# Mutations in an antibody Fv designed against a Paenibacillus NTF2 family protein

The target was a nuclear transport factor 2 (NTF2) family protein from Paenibacillus. Its binding site spanned helices, neighbouring strands and a loop, mixing charged side chains with aromatic and aliphatic ones.

Target sequence: MADGIAGKEDFVITCEEDCGNAPKKELLKRLHIALAGMDTQFMNENFTDGIQMSYVGERIVHGKDQVIESLCQVKYGKTAELHIHHLITHGSTGAADGILVFDDRKRLAFCNVYRFSSTLNAAKIKEITSYFIPLSE

Starting design: VH: EVQLVESGGGLVQPGGSLRLSCAASGFTIKDYFIHWVRQAPGKGLEWVARILVDVSIKRYADSVKGRFTISADTSKNTAYLQMNSLRAEDTAVYYCAKFPVDDAHVEEIVWGQGTLVTVSS VL: DIQMTQSPSSLSASVGDRVTITCRASQDIRFFMIDNLAWYQQKPGKAPKLLIYWADRLRSGVPSRFSGSGSGTDFTLTISSLQPEDFATYYCQQSYSPPWTFGQGTKVEIK

This is the structural model for those sequences.
């Protein structure tokens, strides 16, 4: 059990790609866990002040506080499972896709594209482009 | 028992100041939104301010922006509303309320009993 | 700011009547699959009590005679068979974007 008992994760987590072979991949894995569990302090520490988030087909949100608040509204149920299918990084860009499963059995597919403030390990996320697709059950 | 208790209301002259407290017990405010909602006598509900305590993200209604400041002290498990430059139209019962960060957990919503602020010359 | 307009402002009804209250948002308050609309009940001298969230989800412990419907901008609270304890003022509220505005309220009086 690598993560221990953080106490904030009460959902199943899977990641099909090698999630430990690069620092930015590990950051993206932790970010998706934070998004699924609403860990707003992780978001606050890892977003730039001027972050932009594009919810494709919905709206664009500017600013760290506004982006964190908008992410509190994305889910429409308590997260039961987070499945990360692919996790890709190249330079100052990264992407992850997968599925969120909620406790009312609804599912939300996601594809999130990230731009980092630099290629360095301490880089923060300055831009998110998100594709969310509700899945039928 | 999960509880919010407002205090600090009273009679104050126009232009004066008051600080309202919202003392929490049975839960840790750091993990929640704390709201202030007011209700003038015989009138409807008006949202006033909100803080996301963990990261100190604050929002205000236009009617109070620049005059009121919401804050929290996690070591005291208490939220505050500092009210400056008070006007007669600020007269109301002020409620604080706890809202979950995860919207799906509405069972965690708790309101206080309210504290009356009267602004009168 | 998103304005929330309720109708009617007040009504009188008998025990057992079906009561319908409407709420209109000045803009679409749906975000993805969620209508960001809540209904509250408030009795004199008491804090508001959440009845319905996300437009149509009943909070646990609220009697099944209460129901919500609508989407986007137009919403309805229905009490299928009015009871004496339902004497109260009812508010809709949007949670889509700040400021989180309430409707002006609907006072329900029971005869």

All structures and outcomes described here came from computation, and none was measured experimentally. Numbering is sequential along each chain. Binder residues carry the label VH or VL, and unlabelled residues belong to the target.

In the starting model, CDR-H2 lay against the helices, where VH R50 and VH R59 formed salt bridges with E69. CDR-H3 met M38 and the loop from K75 to K78. VL F31 and VL F32 packed around Y55 and E58, while VL M33, VL I34 and VL W54 gathered around Y76.

## VH V55A

The VH V55A mutant was predicted to bind more weakly than the starting design and was dropped. The CDR-H2 valine had rested against T40 and N44, whereas alanine only grazed T40. Losing the branched side chain probably left this helical surface less well covered.

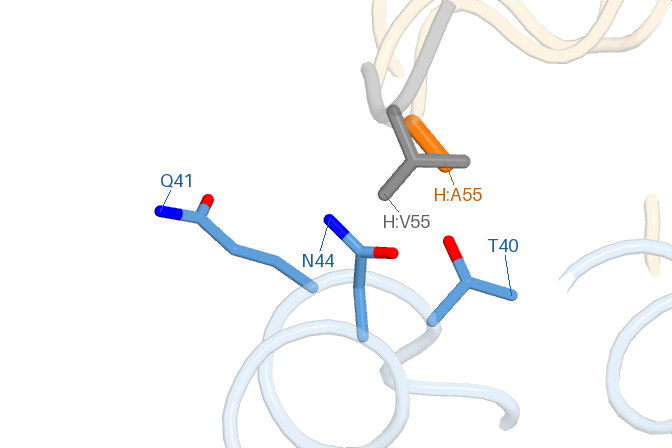
VH V55A is shown near target T40, Q41 and N44, with the old side chain in gray, the new one in orange and target residues in blue. The close-ups each come from a single predicted structure, whose polar contacts are dashed; the text follows the consensus of the predictions, so the two can differ.

## VH Y32H and VH D102S

Together, VH Y32H and VH D102S left predicted affinity about the same, so the starting design was retained. Neither residue at VH 32 made steady target contact. Serine at VH 102 gave up the salt bridge to K75 and only brushed M38 and G77, while VL I34 gained packing against K75. The salt bridge may have contributed little, or its loss may have been offset.

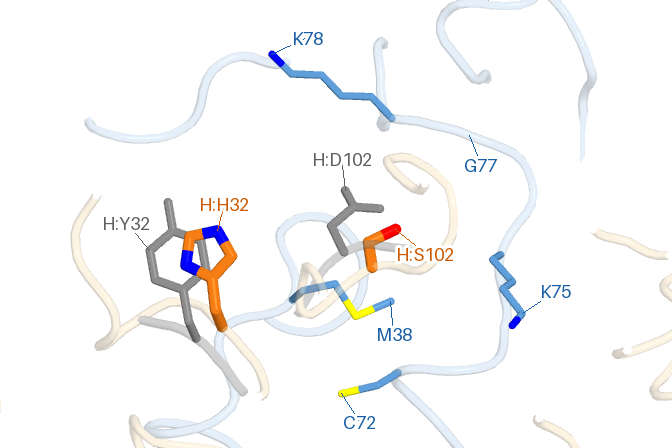
VH D102S and VH Y32H are shown with target M38, C72, K75, G77 and K78.

## VH D102N

VH D102N ranked about level with the starting design and was not kept. Asparagine exchanged the K75 salt bridge for packing against that lysine and a hydrogen bond to the G77 backbone. A neutral polar group apparently served as well as a negative charge here.

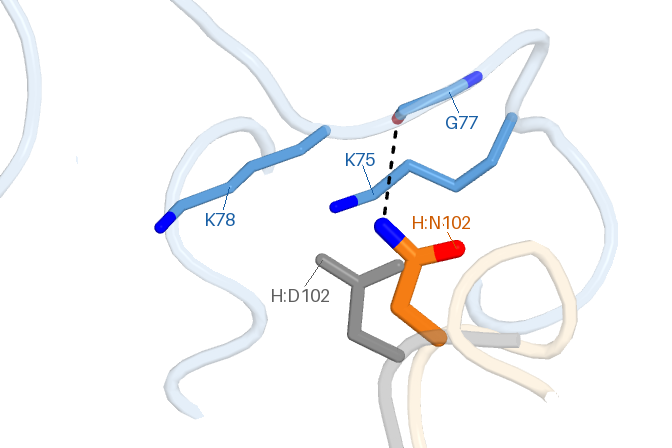
VH D102N is shown beside target K75, G77 and K78.

## VH D31N and VH F33W

The mutant carrying VH D31N and VH F33W was predicted to bind more tightly and became the best design so far. At VH 33, phenylalanine had only skimmed C72, but tryptophan packed against E69. VH N31 lightly touched D3, where aspartate had made no steady contact, and VH D102 gained packing on M38. The larger ring plausibly filled space beside the helix, although neither mutation was tested alone.

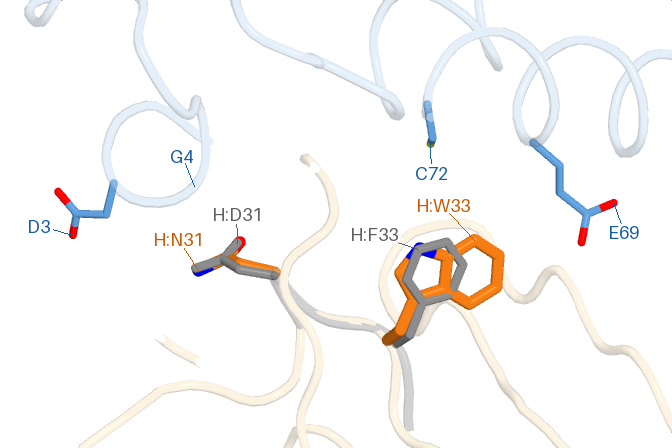
VH F33W and VH D31N are shown with target D3, G4, E69 and C72.

## VH N31D, VH R59P and VH D102E

Predicted affinity fell sharply with VH N31D, VH R59P and VH D102E, and the set was discarded. Previously, VH N31 had grazed D3, VH R59 had paired with E69, and VH D102 had contacted M38 and K75. The mutant could not be placed reliably on the target, so its contacts were unknown. Proline removes the charge that complemented E69 and can distort a strand, making it a plausible but unproven cause.

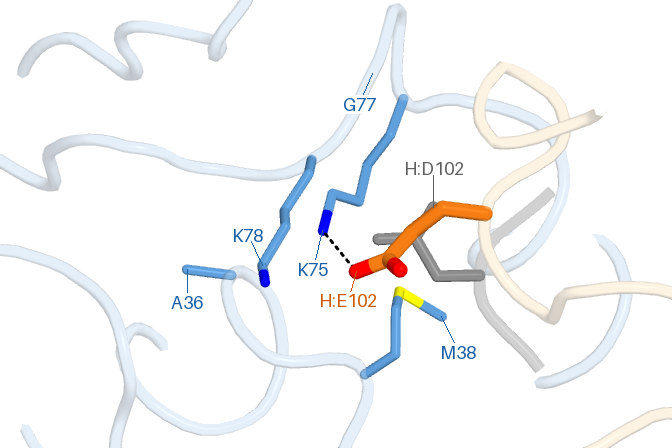
VH D102E is shown with target A36, M38, K75, G77 and K78.

## VH R59N, VL F31R and VL F32I

Combining VH R59N, VL F31R and VL F32I was predicted to diminish binding greatly, and none was kept. The modelled binding position was too uncertain to give contacts. Asparagine lacks the charge that VH R59 had offered E69, and the two VL rings had together covered Y55, E58, target R59, Q73 and F132. Loss of either the charge pairing or the aromatic packing could have been responsible.

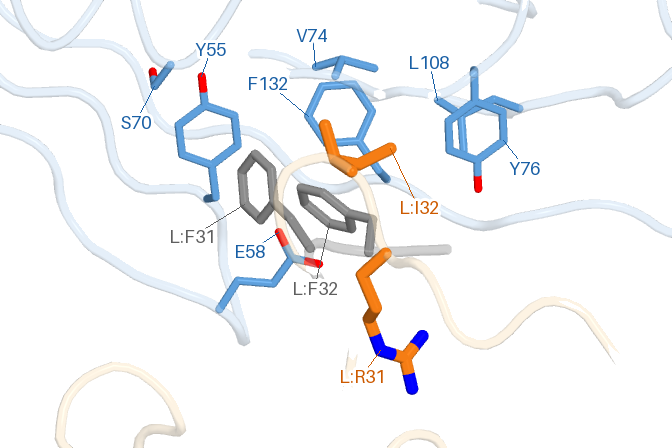
VL F32I and VL F31R are shown with target Y55, E58, V74, Y76 and F132.

## VH R50K, VL F32W and VL S95M

The mutant with VH R50K, VL F32W and VL S95M ranked far lower than the best design so far and was rejected. Lysine preserved the E69 salt bridge. Tryptophan at VL 32 kept F132 and reached V74 but lost Y55 and E58, while methionine at VL 95 lost the backbone hydrogen bond to Q73. CDR-H3 also gained contacts with C72 and lost others with K75 and K78, suggesting that the bulkier VL residues had shifted the fit.

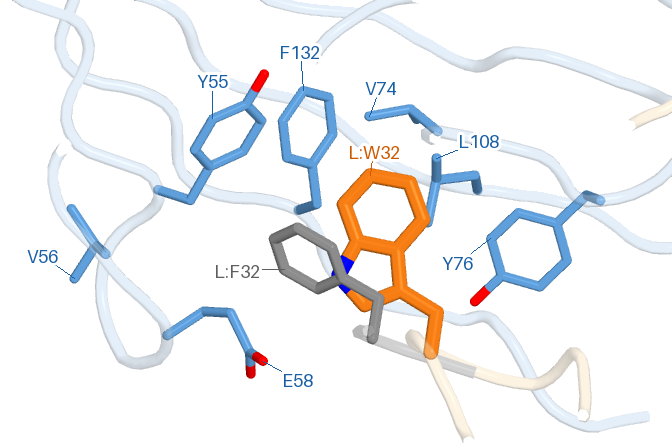
VL F32W is shown among target Y55, E58, V74, Y76 and F132.

## VH D54S

VH D54S made no appreciable difference to predicted affinity and was not adopted. Serine hydrogen-bonded to T40 as aspartate had, so the charge appeared unnecessary. Elsewhere, VL F32 gained a backbone hydrogen bond to Y76, while VL M33 lost its packing on Y76 and VH A104 lost its packing on K78.

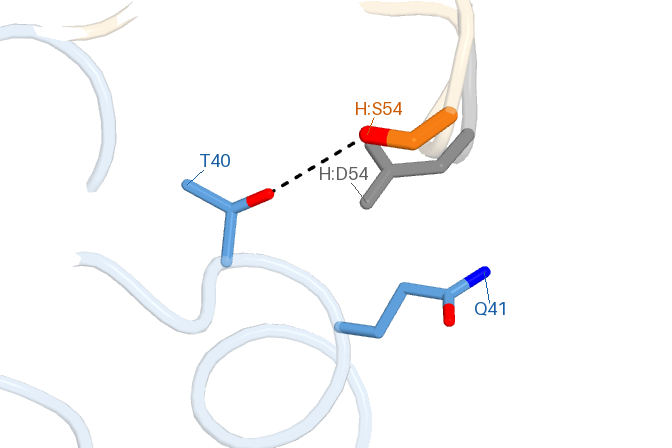
VH D54S is shown next to target T40 and Q41.

## VH N31D, VH W33F and VH H105Y

With VH N31D, VH W33F and VH H105Y, the Fv was predicted to bind more weakly, leaving the best design so far unchanged. The two reversions removed the light touch on D3 and the tryptophan packing against E69. Tyrosine at VH 105 lay against K78 as histidine had, so the lost contacts pointed to CDR-H1 as the likelier cause.

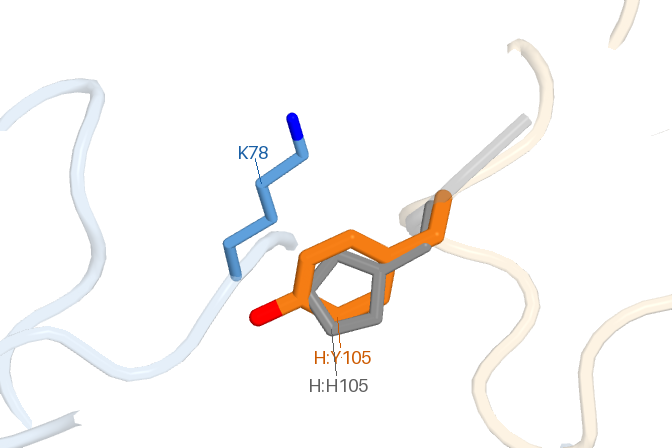
VH H105Y is shown beside target K78.

## VH H105Y

On its own, VH H105Y was predicted to boost binding, and this mutant became the best design so far. Tyrosine kept the K78 contact and also reached K8, probably because its longer aromatic side chain offered more surface to the lysines' aliphatic stems. This result also traced the preceding decline to the paired CDR-H1 reversions.

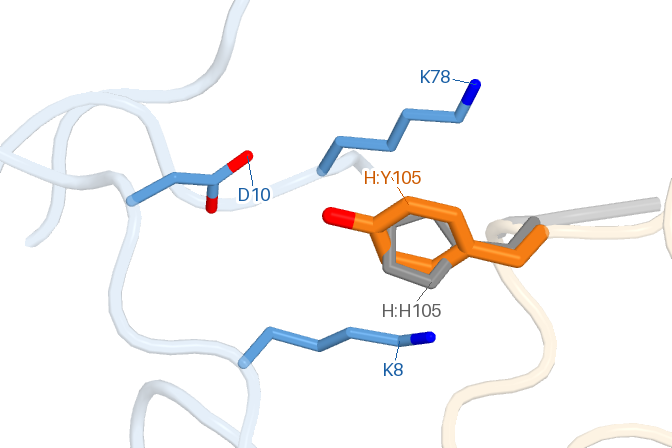
VH H105Y is shown with target K8, D10 and K78.

## VH D103T, VH E108P and VL F32H

The combination of VH D103T, VH E108P and VL F32H ranked lower and was set aside. Threonine turned a marginal C72 contact into a backbone-to-backbone hydrogen bond, but proline eliminated the salt bridge between VH E108 and K8. Histidine at VL 32 moved its packing from Y55 and E58 to V74 and Y76, kept F132, and made backbone hydrogen bonds to E58 and Y76. K78 gained VH V106 as a partner but lost VH A104, VH Y105 and VH E107. Disruption around the two lysines may have outweighed the new bonds.

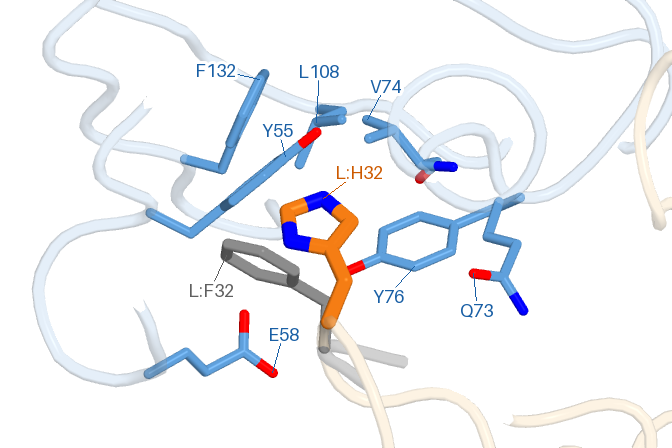
VL F32H is shown with target Y55, E58, V74, Y76 and F132.

## VH Y32H, VH E107N and VL F32Y

Introducing VH Y32H, VH E107N and VL F32Y caused a large fall in predicted affinity, and the mutations were dropped. VH 32 again made no steady contact. Tyrosine at VL 32 retained the packing on Y55, E58 and F132, adding a backbone hydrogen bond to E58. The evident loss was the salt bridge from VH E107 to K78, but the contacts did not fully explain so large a fall.

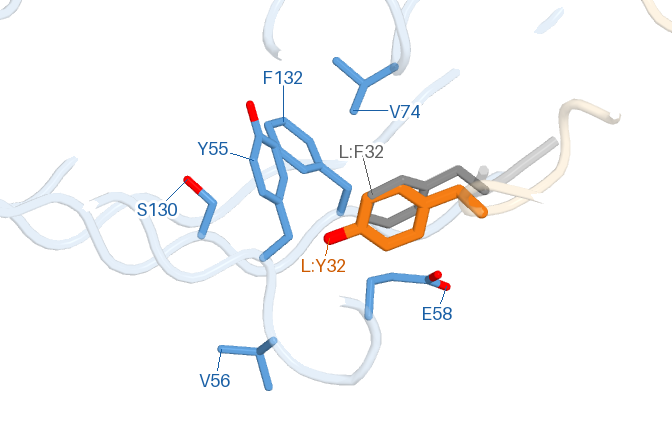
VL F32Y is shown with target Y55, E58, V74, S130 and F132.

## VH F99Y, VH D103S and VL P99L

Predicted affinity rose with VH F99Y, VH D103S and VL P99L, and all three entered the best design so far. Where aspartate at VH 103 had scarcely reached C72, serine formed a backbone-to-backbone hydrogen bond with it, hydrogen-bonded through its hydroxyl to the C72 and K75 backbones, and packed on Q73. A small hydrogen-bond donor should suit backbone carbonyls better than a carboxylate does. Neither VH 99 nor VL 99 made steady target contact before or after, though indirect contributions remained possible.

Elsewhere, VL F32 traded Y55 for Y76 and L108, VH D102 gained packing on K75, and VH V101 left M38. The salt bridge from VH E107 to K78 also disappeared, suggesting that it was not essential.

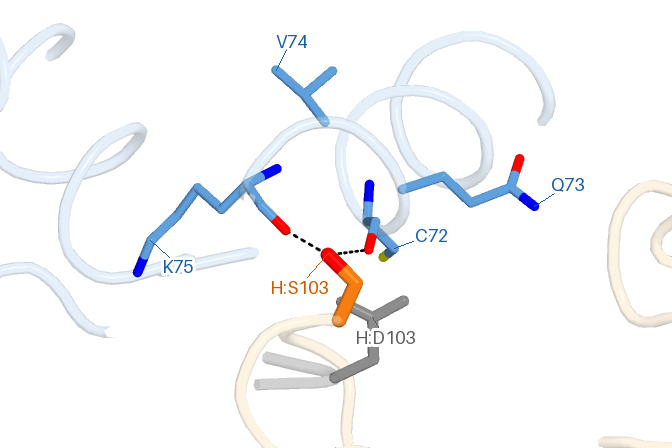
VH D103S is shown with target C72, Q73, V74 and K75.

## VH Y105T

VH Y105T was predicted to diminish binding and was not carried forward. Tyrosine had lain against K78, whereas threonine made no steady target contact, and VH D102 also lost its packing on K75. Threonine was probably too short to reach a lysine that both histidine and tyrosine had contacted.

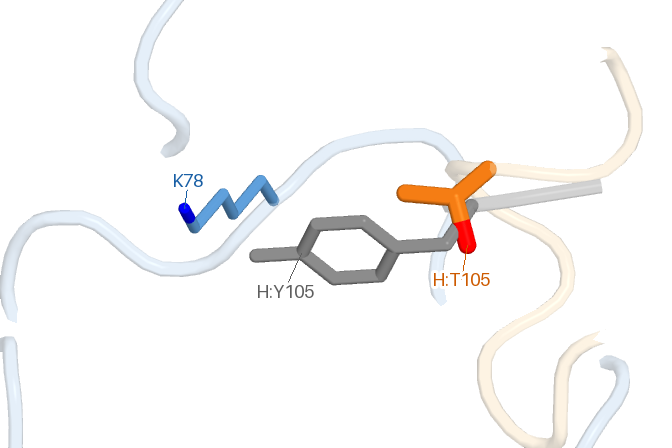
VH Y105T is shown near target K78.

## The final design

The best design overall carried VH D31N, VH F33W, VH F99Y, VH D103S, VH H105Y and VL P99L. It ranked far higher than the starting design, and its interface was predicted with confidence.

Final design: VH: EVQLVESGGGLVQPGGSLRLSCAASGFTIKNYWIHWVRQAPGKGLEWVARILVDVSIKRYADSVKGRFTISADTSKNTAYLQMNSLRAEDTAVYYCAKYPVDSAYVEEIVWGQGTLVTVSS VL: DIQMTQSPSSLSASVGDRVTITCRASQDIRFFMIDNLAWYQQKPGKAPKLLIYWADRLRSGVPSRFSGSGSGTDFTLTISSLQPEDFATYYCQQSYSPLWTFGQGTKVEIK

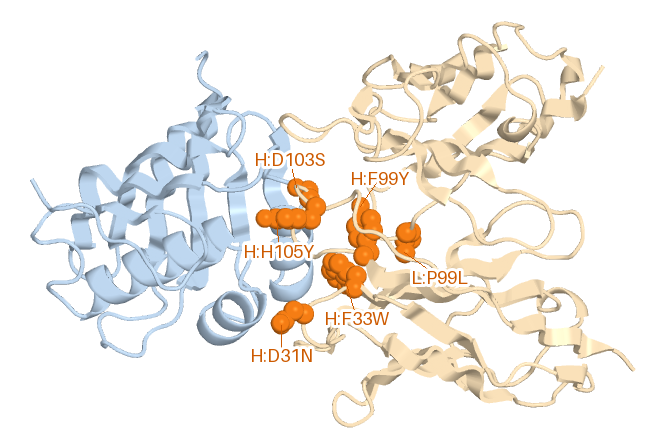
The final complex is shown with the target in pale blue, the binder in pale orange and the side chains that differ from the start as orange spheres.

## What the predictions favored

On the helices, the predictions favored a binder that surrounded E69 with positive charge from VH R50 and VH R59 and with packing from VH W33 and VH I57. Valine was preferred to alanine at VH 55, near N44. Along the stretch from C72 to K78, they favored an aromatic ring at VH 105, with tyrosine the best tested, and a small hydrogen-bonding serine at VH 103, although that serine was never tested alone. Neutral polar residues could replace the aspartates at VH 54 and VH 102.

The highest-ranked designs kept phenylalanines at VL 31 and VL 32 against the patch around Y55, V74 and F132, along with hydrophobic packing on Y76 and backbone hydrogen bonds from VL S95 and VL Y96 to Q73. The predictions argued most directly against shortening VH 55 or VH 105. Every mutant that replaced VH R59 or VL F32, or put proline into a VH CDR, also ranked lower, though each carried other mutations as well.